A patch of protein surface that mixes exposed hydrophobic side chains, charges of both signs and an available strand edge poses an awkward chemical problem: a binder must cover the greasy parts while satisfying the polar groups beside them. Here the patch belongs to a GCN5-related N-acetyltransferase from Candidatus Nitrosacidococcus, and the binder is a 78-residue miniprotein. Every structure and effect on binding comes from a computational model's assessment of the interface, not from measurement.

Target: MIRQATLSDLDCLIFLEHSCFNSDRLSHRQLRYMLTQANGQILVAEQSGAILGYGLLLFKKNSSISRLYSIAVASTARRKRIGEALVRESEIFAQTRGSTALRLEIRVDNHASLRLFHQLGYKKIKELRGYYEDGTDGVRLEKQFK

Starting binder: MEEKLKKLKILGIYMNEVDGKYAAMIIFIDNGIIEIAVYKLTAEEAKEKLEYLKKNNPEGYEEYLKKKEEFKKLFEKR

Computed backbone of the complex, before any changes:
């Protein structure tokens, strides 16, 4: 169900990004870079040929804290708890790579994601004024691994 | 899930092809709710979906024809 993405997933990821976001979309060039060269990993939720969602992880050489840079879930997969599964698999993948924590930023008006990450044990560690292009505030969340 | 899409009212389809494989974004109604699914399709599956759209939603098929050049720009390597 959840697997590592390959370059063969690029066009589906572009469609999923387009369907899930109105702004701040990852471009074709950015997604290709993330699939081929970046110090990161895209995980894909797939079932019967359908691409249900993705999570994008970034790593840094000088940090044991990984980032969940982006997460998207198709509307058809909302009732299947795909977002939760993607986060849990991202945590496992990050731990396997030696990370001690997983960190992300979320818009303060993204109530569904805030609820999801709170339920998964993430804690707010910073408020980010005017963080997004439209001036909306963000919050930084983090979960420490034990 | 593939079988379910064959029986639903499809409102629109968008596609891109690389090396004989297709990525498709399919817009449909399920129980009065508009939903979007993303698929990897073979060439035969892609043909079947477009023929189904043309037969069962000619307006949606015309929209596919109008919009396909616009959506091509999403996949340009620049």

Each mutant is made from, and compared with, the incumbent, the best design so far. All mutations are in the binder, and target residues are identified as such.

## Mutant 1

What follows from leucine in place of Tyr14, lysine in place of Ala37, valine in place of Leu74 and tyrosine in place of Phe75?

The combination is predicted to be severely damaging. Originally Tyr14, Leu74 and Phe75 together cover the target helix bearing Ile14, Phe15 and His18, while Ala37 grazes target Thr76. The mutant cannot be placed reliably, perhaps because that cover is disturbed.

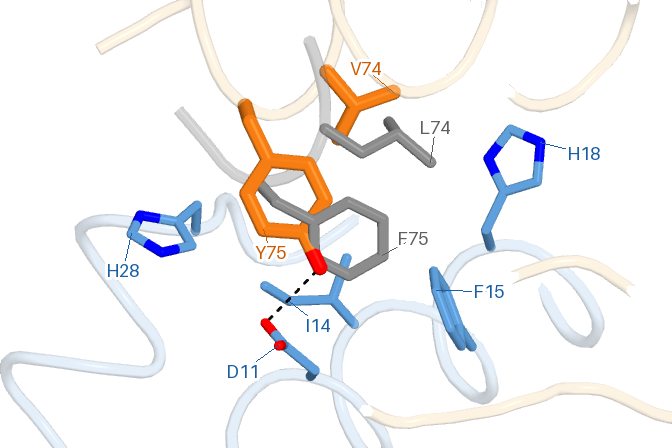
Tyrosine in place of Phe75 and valine in place of Leu74, with old side chains gray, new ones orange and target residues, including Ile14, Phe15 and His18, blue. These views use one predicted model apiece and draw its polar contacts as dashes; the text counts only contacts that most of the models share.

## Mutant 2

How does serine in place of Tyr39 fare?

It is predicted to improve binding, and becomes the incumbent. Tyrosine, on the binder's third strand, rests against target Gly49 and Ala50; serine instead hydrogen-bonds to that glycine's backbone. A small hydroxyl-bearing side chain plausibly suits this exposed main chain.

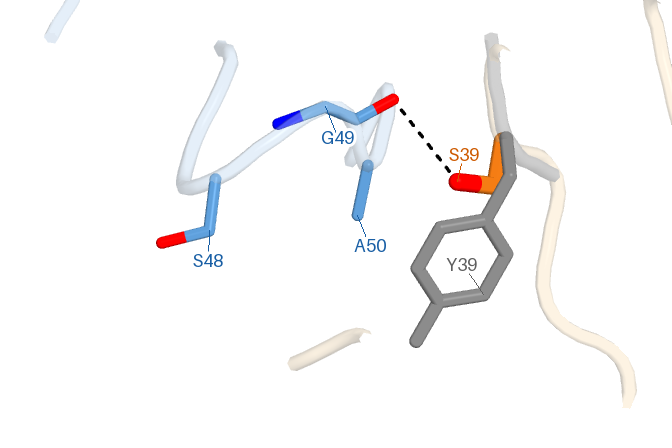
Serine in place of Tyr39, beside target Ser48, Gly49 and Ala50.

## Mutant 3

What about leucine in place of Met15, serine in place of Val18, leucine in place of Glu35 and glutamate in place of Lys77?

The predicted effect is positive, and all four are kept. Lys77 sits near the like charge of target Arg32, whereas glutamate forms a salt bridge with it and touches target His28. Position 35 shifts from target Thr76 to Ser75, and positions 15 and 18 remain peripheral. Turning repulsion into attraction is a likely contributor, though not isolated.

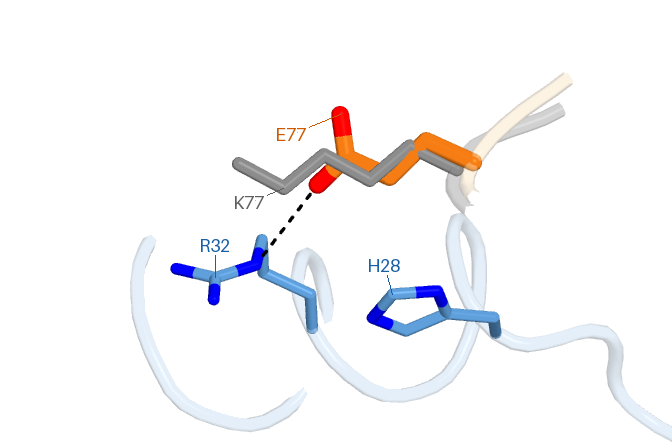
Glutamate in place of Lys77, with target His28 and Arg32.

## Mutant 4

What comes of valine in place of Ile36, tyrosine in place of Ser39 and tyrosine in place of Phe71?

This mutant outperforms the incumbent in silico and replaces it. Val36 retains contact with target Ser19 and Ser75 and adds backbone hydrogen bonding to target Thr76, which may explain the gain. Tyr71 meets target His18 as phenylalanine does. The restored Tyr39 lies against target Ala50, so serine is evidently dispensable.

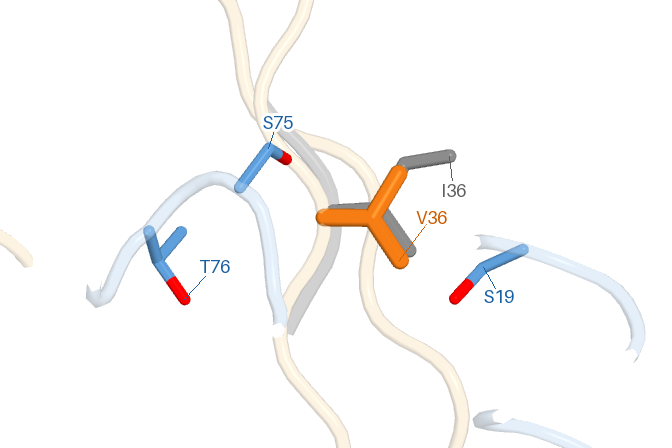
Valine in place of Ile36, with target Ser19, Ser75 and Thr76.

## Mutant 5

How does the binder take lysine in place of Leu5, serine in place of Tyr14, phenylalanine in place of Met25 and glutamate in place of Leu35?

These mutations are predicted to impair binding greatly. Position 5 loses target Thr76, position 14 loses target Phe15, and position 25 loses target Phe15 and His18. Glu35 touches target Ser75 and Thr76, apparently too little to offset the lost hydrophobic packing.

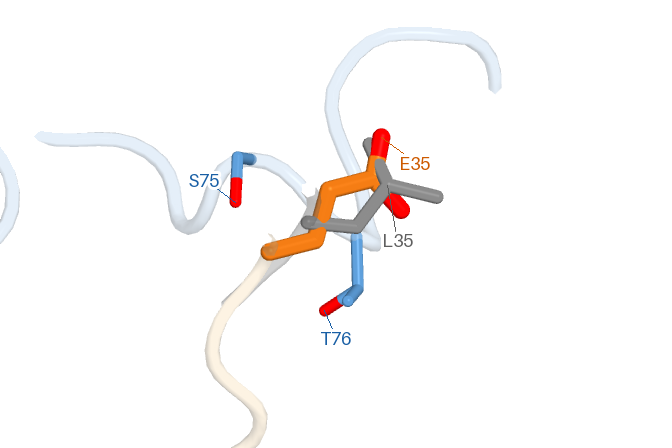
Glutamate in place of Leu35, with target Ser75 and Thr76.

## Mutant 6

What does histidine in place of Glu76 do?

It is predicted to be tolerated, with no clear gain, so the incumbent stays. Either residue in this loop only brushes target His28, suggesting that little depends on the side chain.

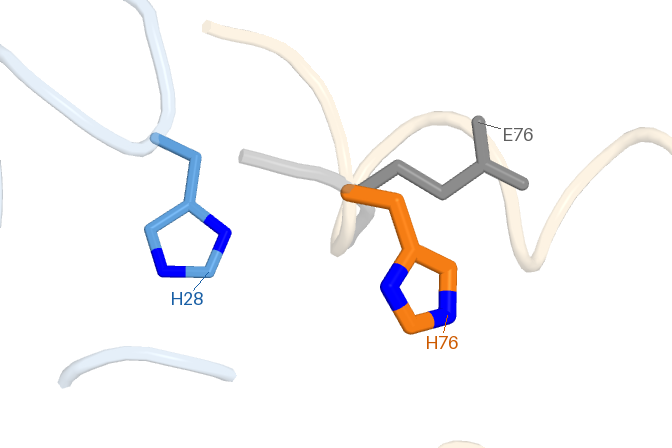
Histidine in place of Glu76, near target His28.

## Mutant 7

And arginine in place of Lys40?

The predicted effect is neutral, and lysine is retained. Both form a salt bridge with target Asp9, pair their backbone with target Gly49 and sit near the like charge of target Arg3. Arginine trades a hydrogen bond to target Ser8 for packing against target Cys12 and Ile51, seemingly an even exchange.

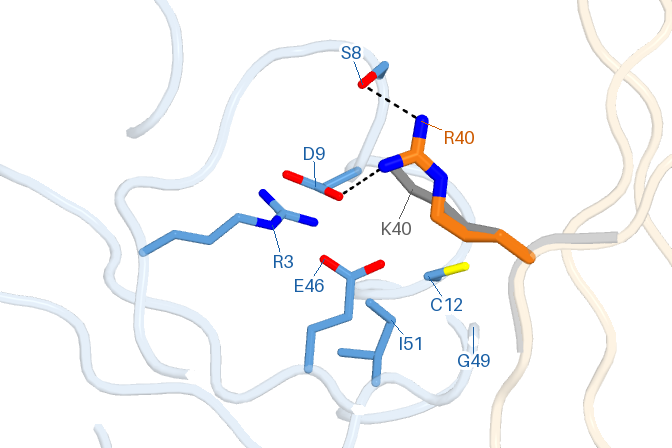
Arginine in place of Lys40, with target Arg3, Ser8, Asp9, Cys12 and Ile51.

## Mutant 8

What results from glutamine in place of Glu17, lysine in place of Leu74 and methionine in place of Phe75?

The mutant badly underperforms in silico. Leu74 and Phe75 together cover target Asp11, Ile14, Phe15 and His18, but neither replacement holds a contact, and Glu77 loses its salt bridge. Position 17 stays marginal. Probably the binder's third helix needs its hydrophobic face to stay seated.

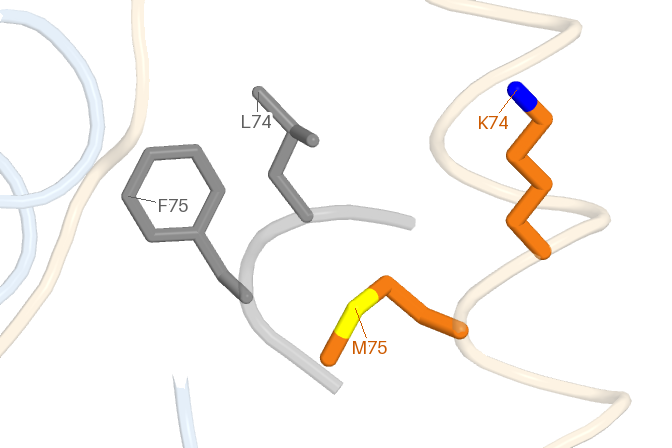
Methionine in place of Phe75 and lysine in place of Leu74, with the old binder superimposed on the new pose.

## Mutant 9

What happens with glutamate in place of Met1, asparagine in place of Ala23, threonine in place of Tyr71 and leucine in place of Glu77?

The predicted effect is strongly negative, and no dependable arrangement emerges. In the incumbent, Ala23 fits against target Asp11, Cys12 and Phe15, where asparagine may be too large and polar. The other mutations replace partners of target Lys80, His18 and Arg32, so blame cannot be assigned.

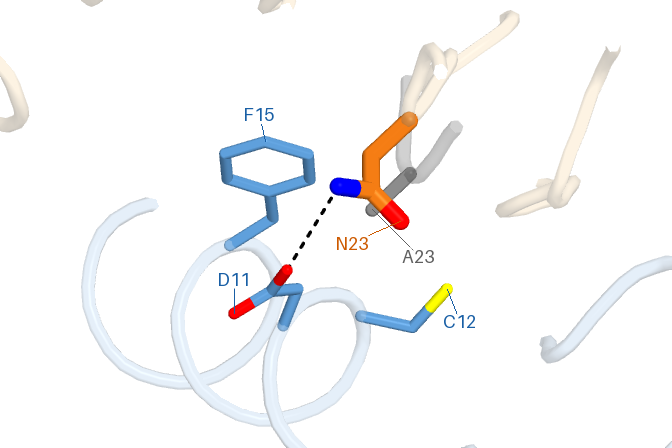
Asparagine in place of Ala23, with target Asp11, Cys12 and Phe15.

## Mutant 10

How do aspartate in place of Glu17, tyrosine in place of Phe28, isoleucine in place of Ala37 and lysine in place of Glu77 fare?

Together they are predicted to be highly damaging. Lys77 exchanges the salt bridge with target Arg32 for likely repulsion, and position 28 lets go of target Thr76. Ile37 adds contact with target Ala50, apparently without compensating, while position 17 remains uninvolved.

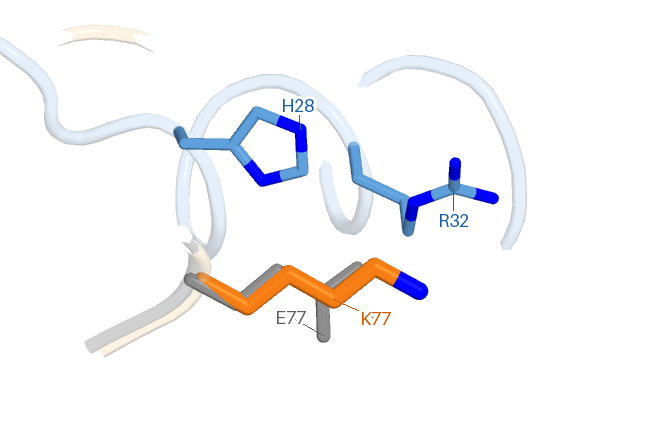
Lysine in place of Glu77, with target His28 and Arg32.

## Mutant 11

What of phenylalanine in place of Met25, glutamate in place of Leu35 and arginine in place of Lys40?

Binding is predicted to be sharply impaired, and the binder's placement becomes uncertain. Since Arg40 alone is tolerated, suspicion falls on the other two. A rigid ring may fit poorly where flexible methionine lies across target Phe15 and His18.

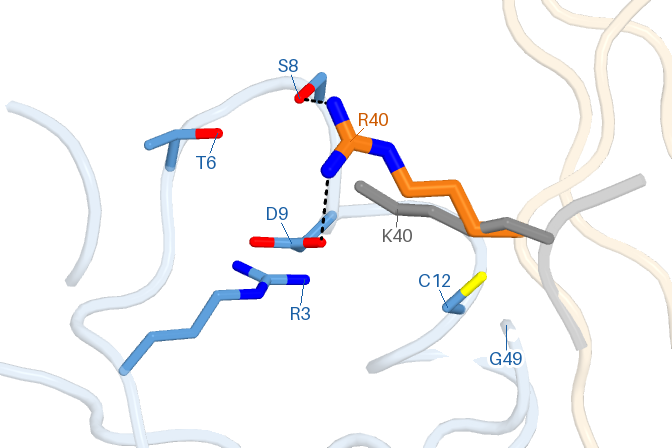
Arginine in place of Lys40, with target Arg3, Ser8, Asp9 and Cys12.

## Mutant 12

What follows from lysine in place of Met25, glutamate in place of Leu35 and lysine in place of Glu77?

This set underperforms by a wide margin in silico. Lys25 keeps target Phe15 but loses target His18, position 35 moves from target Ser75 to Thr76, and Lys77 again faces target Arg32. Charge on a hydrophobic patch and the lost salt bridge could both contribute.

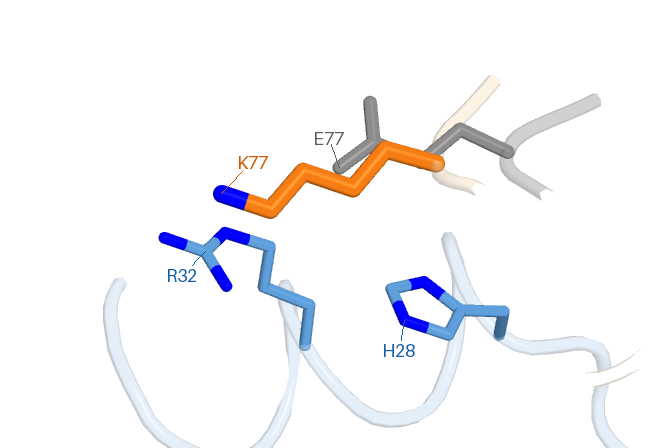
Lysine in place of Glu77, beside target His28 and Arg32.

## Mutant 13

What about glutamine in place of Leu35, isoleucine in place of Val36, arginine in place of Lys40 and lysine in place of Glu77?

A large negative effect is predicted, with no trustworthy complex to inspect. The mutations remove the acidic partner of target Arg32 and may undo Val36's backbone pairing with target Thr76. Yet Ile36 and Lys77 both occur in the starting complex, so Gln35 or the combination may matter.

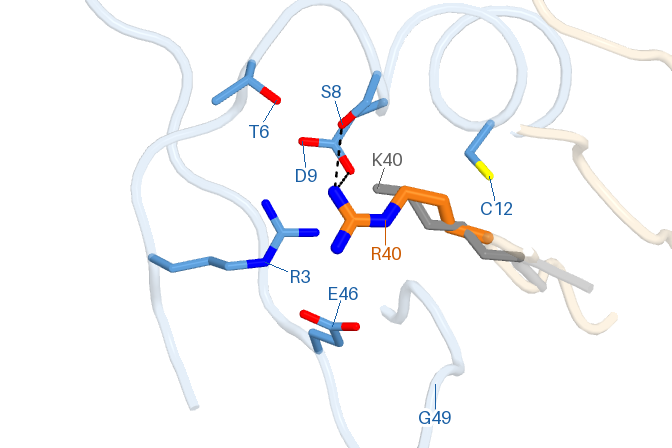
Arginine in place of Lys40, near target Arg3, Asp9, Glu46 and Gly49.

## Mutant 14

What comes of glutamate in place of Tyr39, lysine in place of Tyr71, leucine in place of Phe75 and aspartate in place of Glu77?

They are predicted to impair binding severely, leaving no reliable pose. Aromatic rings that cover target Ala50, His18 and Phe15 disappear together, and the shorter aspartate might reach target Arg32 less easily.

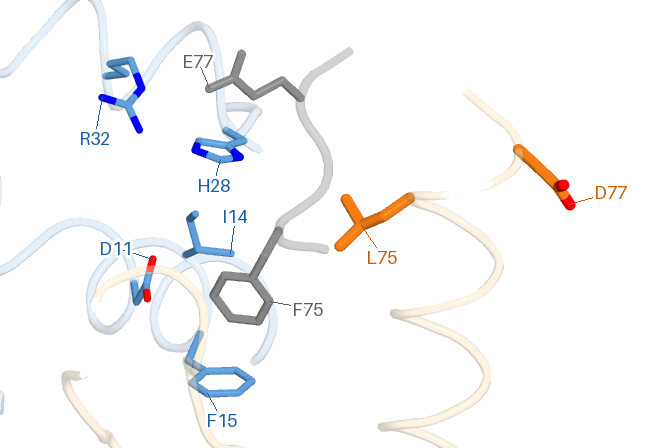
Leucine in place of Phe75 and aspartate in place of Glu77, overlaid on the incumbent's pose, with target Ile14, Phe15, His28 and Arg32.

## Mutant 15

How does the binder take histidine in place of Ala23, histidine in place of Met25 and alanine in place of Val38?

The trio is predicted to be very damaging, and the model settles on no convincing complex. All three original residues touch target Phe15. Polar rings may crowd this hydrophobic centre, while alanine probably leaves a gap beside target Leu16.

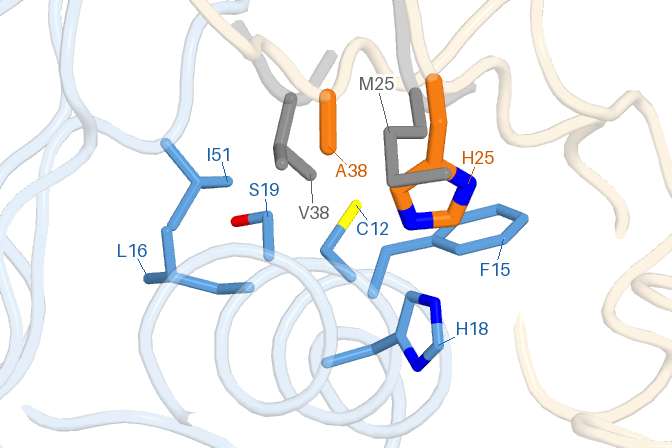
Alanine in place of Val38 and histidine in place of Met25, overlaid on the incumbent's pose, with target Cys12, Phe15, Leu16 and His18.

## Mutant 16

What results from lysine in place of Leu8, glutamate in place of Leu35, isoleucine in place of Val36 and alanine in place of Val38?

In silico, the mutant greatly underperforms. Ala38 keeps its backbone pairing with target Ile51 but loses target Phe15 and Leu16, and Ile36 lacks the hydrogen bonds to target Ser75 and Thr76. Glu35's salt bridge with target Arg79 seemingly cannot make up for this. Position 8 has no lasting contact either way.

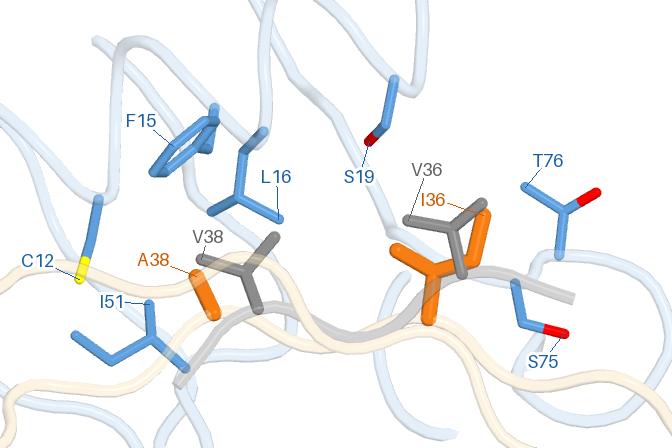
Alanine in place of Val38 and isoleucine in place of Val36, with target Phe15, Leu16, Ser19, Ile51 and Thr76.

## Mutant 17

What happens with serine in place of Glu2, lysine in place of Met25 and glutamate in place of Leu35?

The predicted effect is heavily negative. Lys25 hydrogen-bonds to target His18, and Glu35 to target Ser75 and Thr76, but Val36 loses its backbone pairing with that threonine. Position 2 stays off the interface. The new bonds may not repay the cost of stripping water from charged groups.

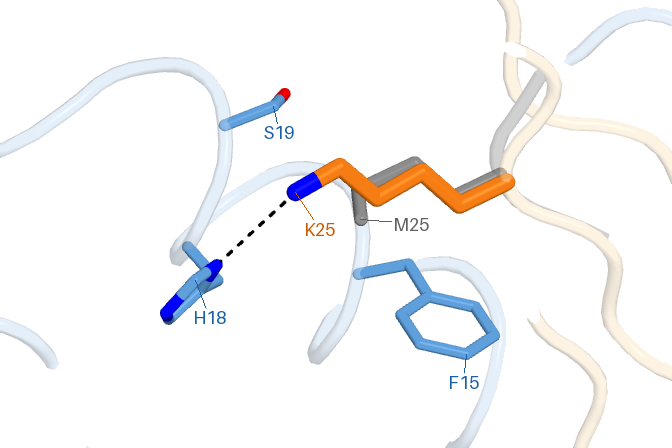
Lysine in place of Met25, with target Phe15, His18 and Ser19.

## What the target wants

The best design is mutant 4, which far outperforms the start in silico and has a confidently predicted interface. It differs from the start by Leu15, Ser18, Leu35, Val36, Tyr71 and Glu77.

Final binder: MEEKLKKLKILGIYLNESDGKYAAMIIFIDNGIILVAVYKLTAEEAKEKLEYLKKNNPEGYEEYLKKKEEYKKLFEER

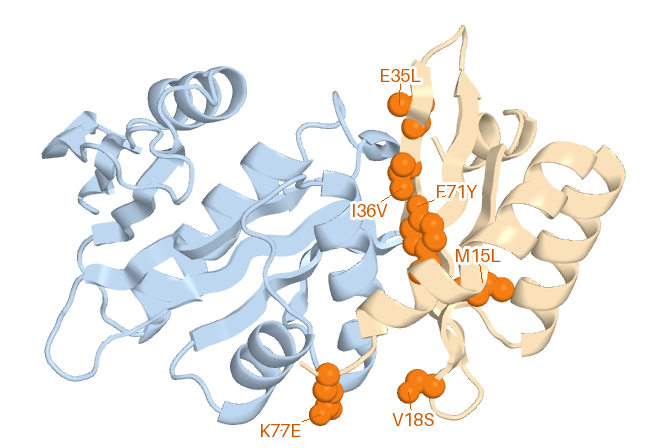
The final complex, with the target pale blue, the binder pale orange and side chains that differ from the start as orange spheres.

The predictions favor a largely hydrophobic cover for the target helix bearing Phe15 and His18: small Ala23, flexible Met25, aliphatic Val38 and Leu74, and aromatic rings at binder positions 14, 71 and 75. They also favor a third strand whose backbone, at Val36, Val38 and Lys40, pairs with target Thr76, Ile51 and Gly49. At the rim, they favor lysine or arginine at position 40 for target Asp9, and glutamate at 77 for target Arg32. Position 39 accepts serine or tyrosine, and 76 glutamate or histidine.

They disfavor charging or shrinking the hydrophobic cover, placing lysine at 77, and exchanging Leu35 for a polar residue. These warnings all rest on combined mutations, so each position's share remains an inference.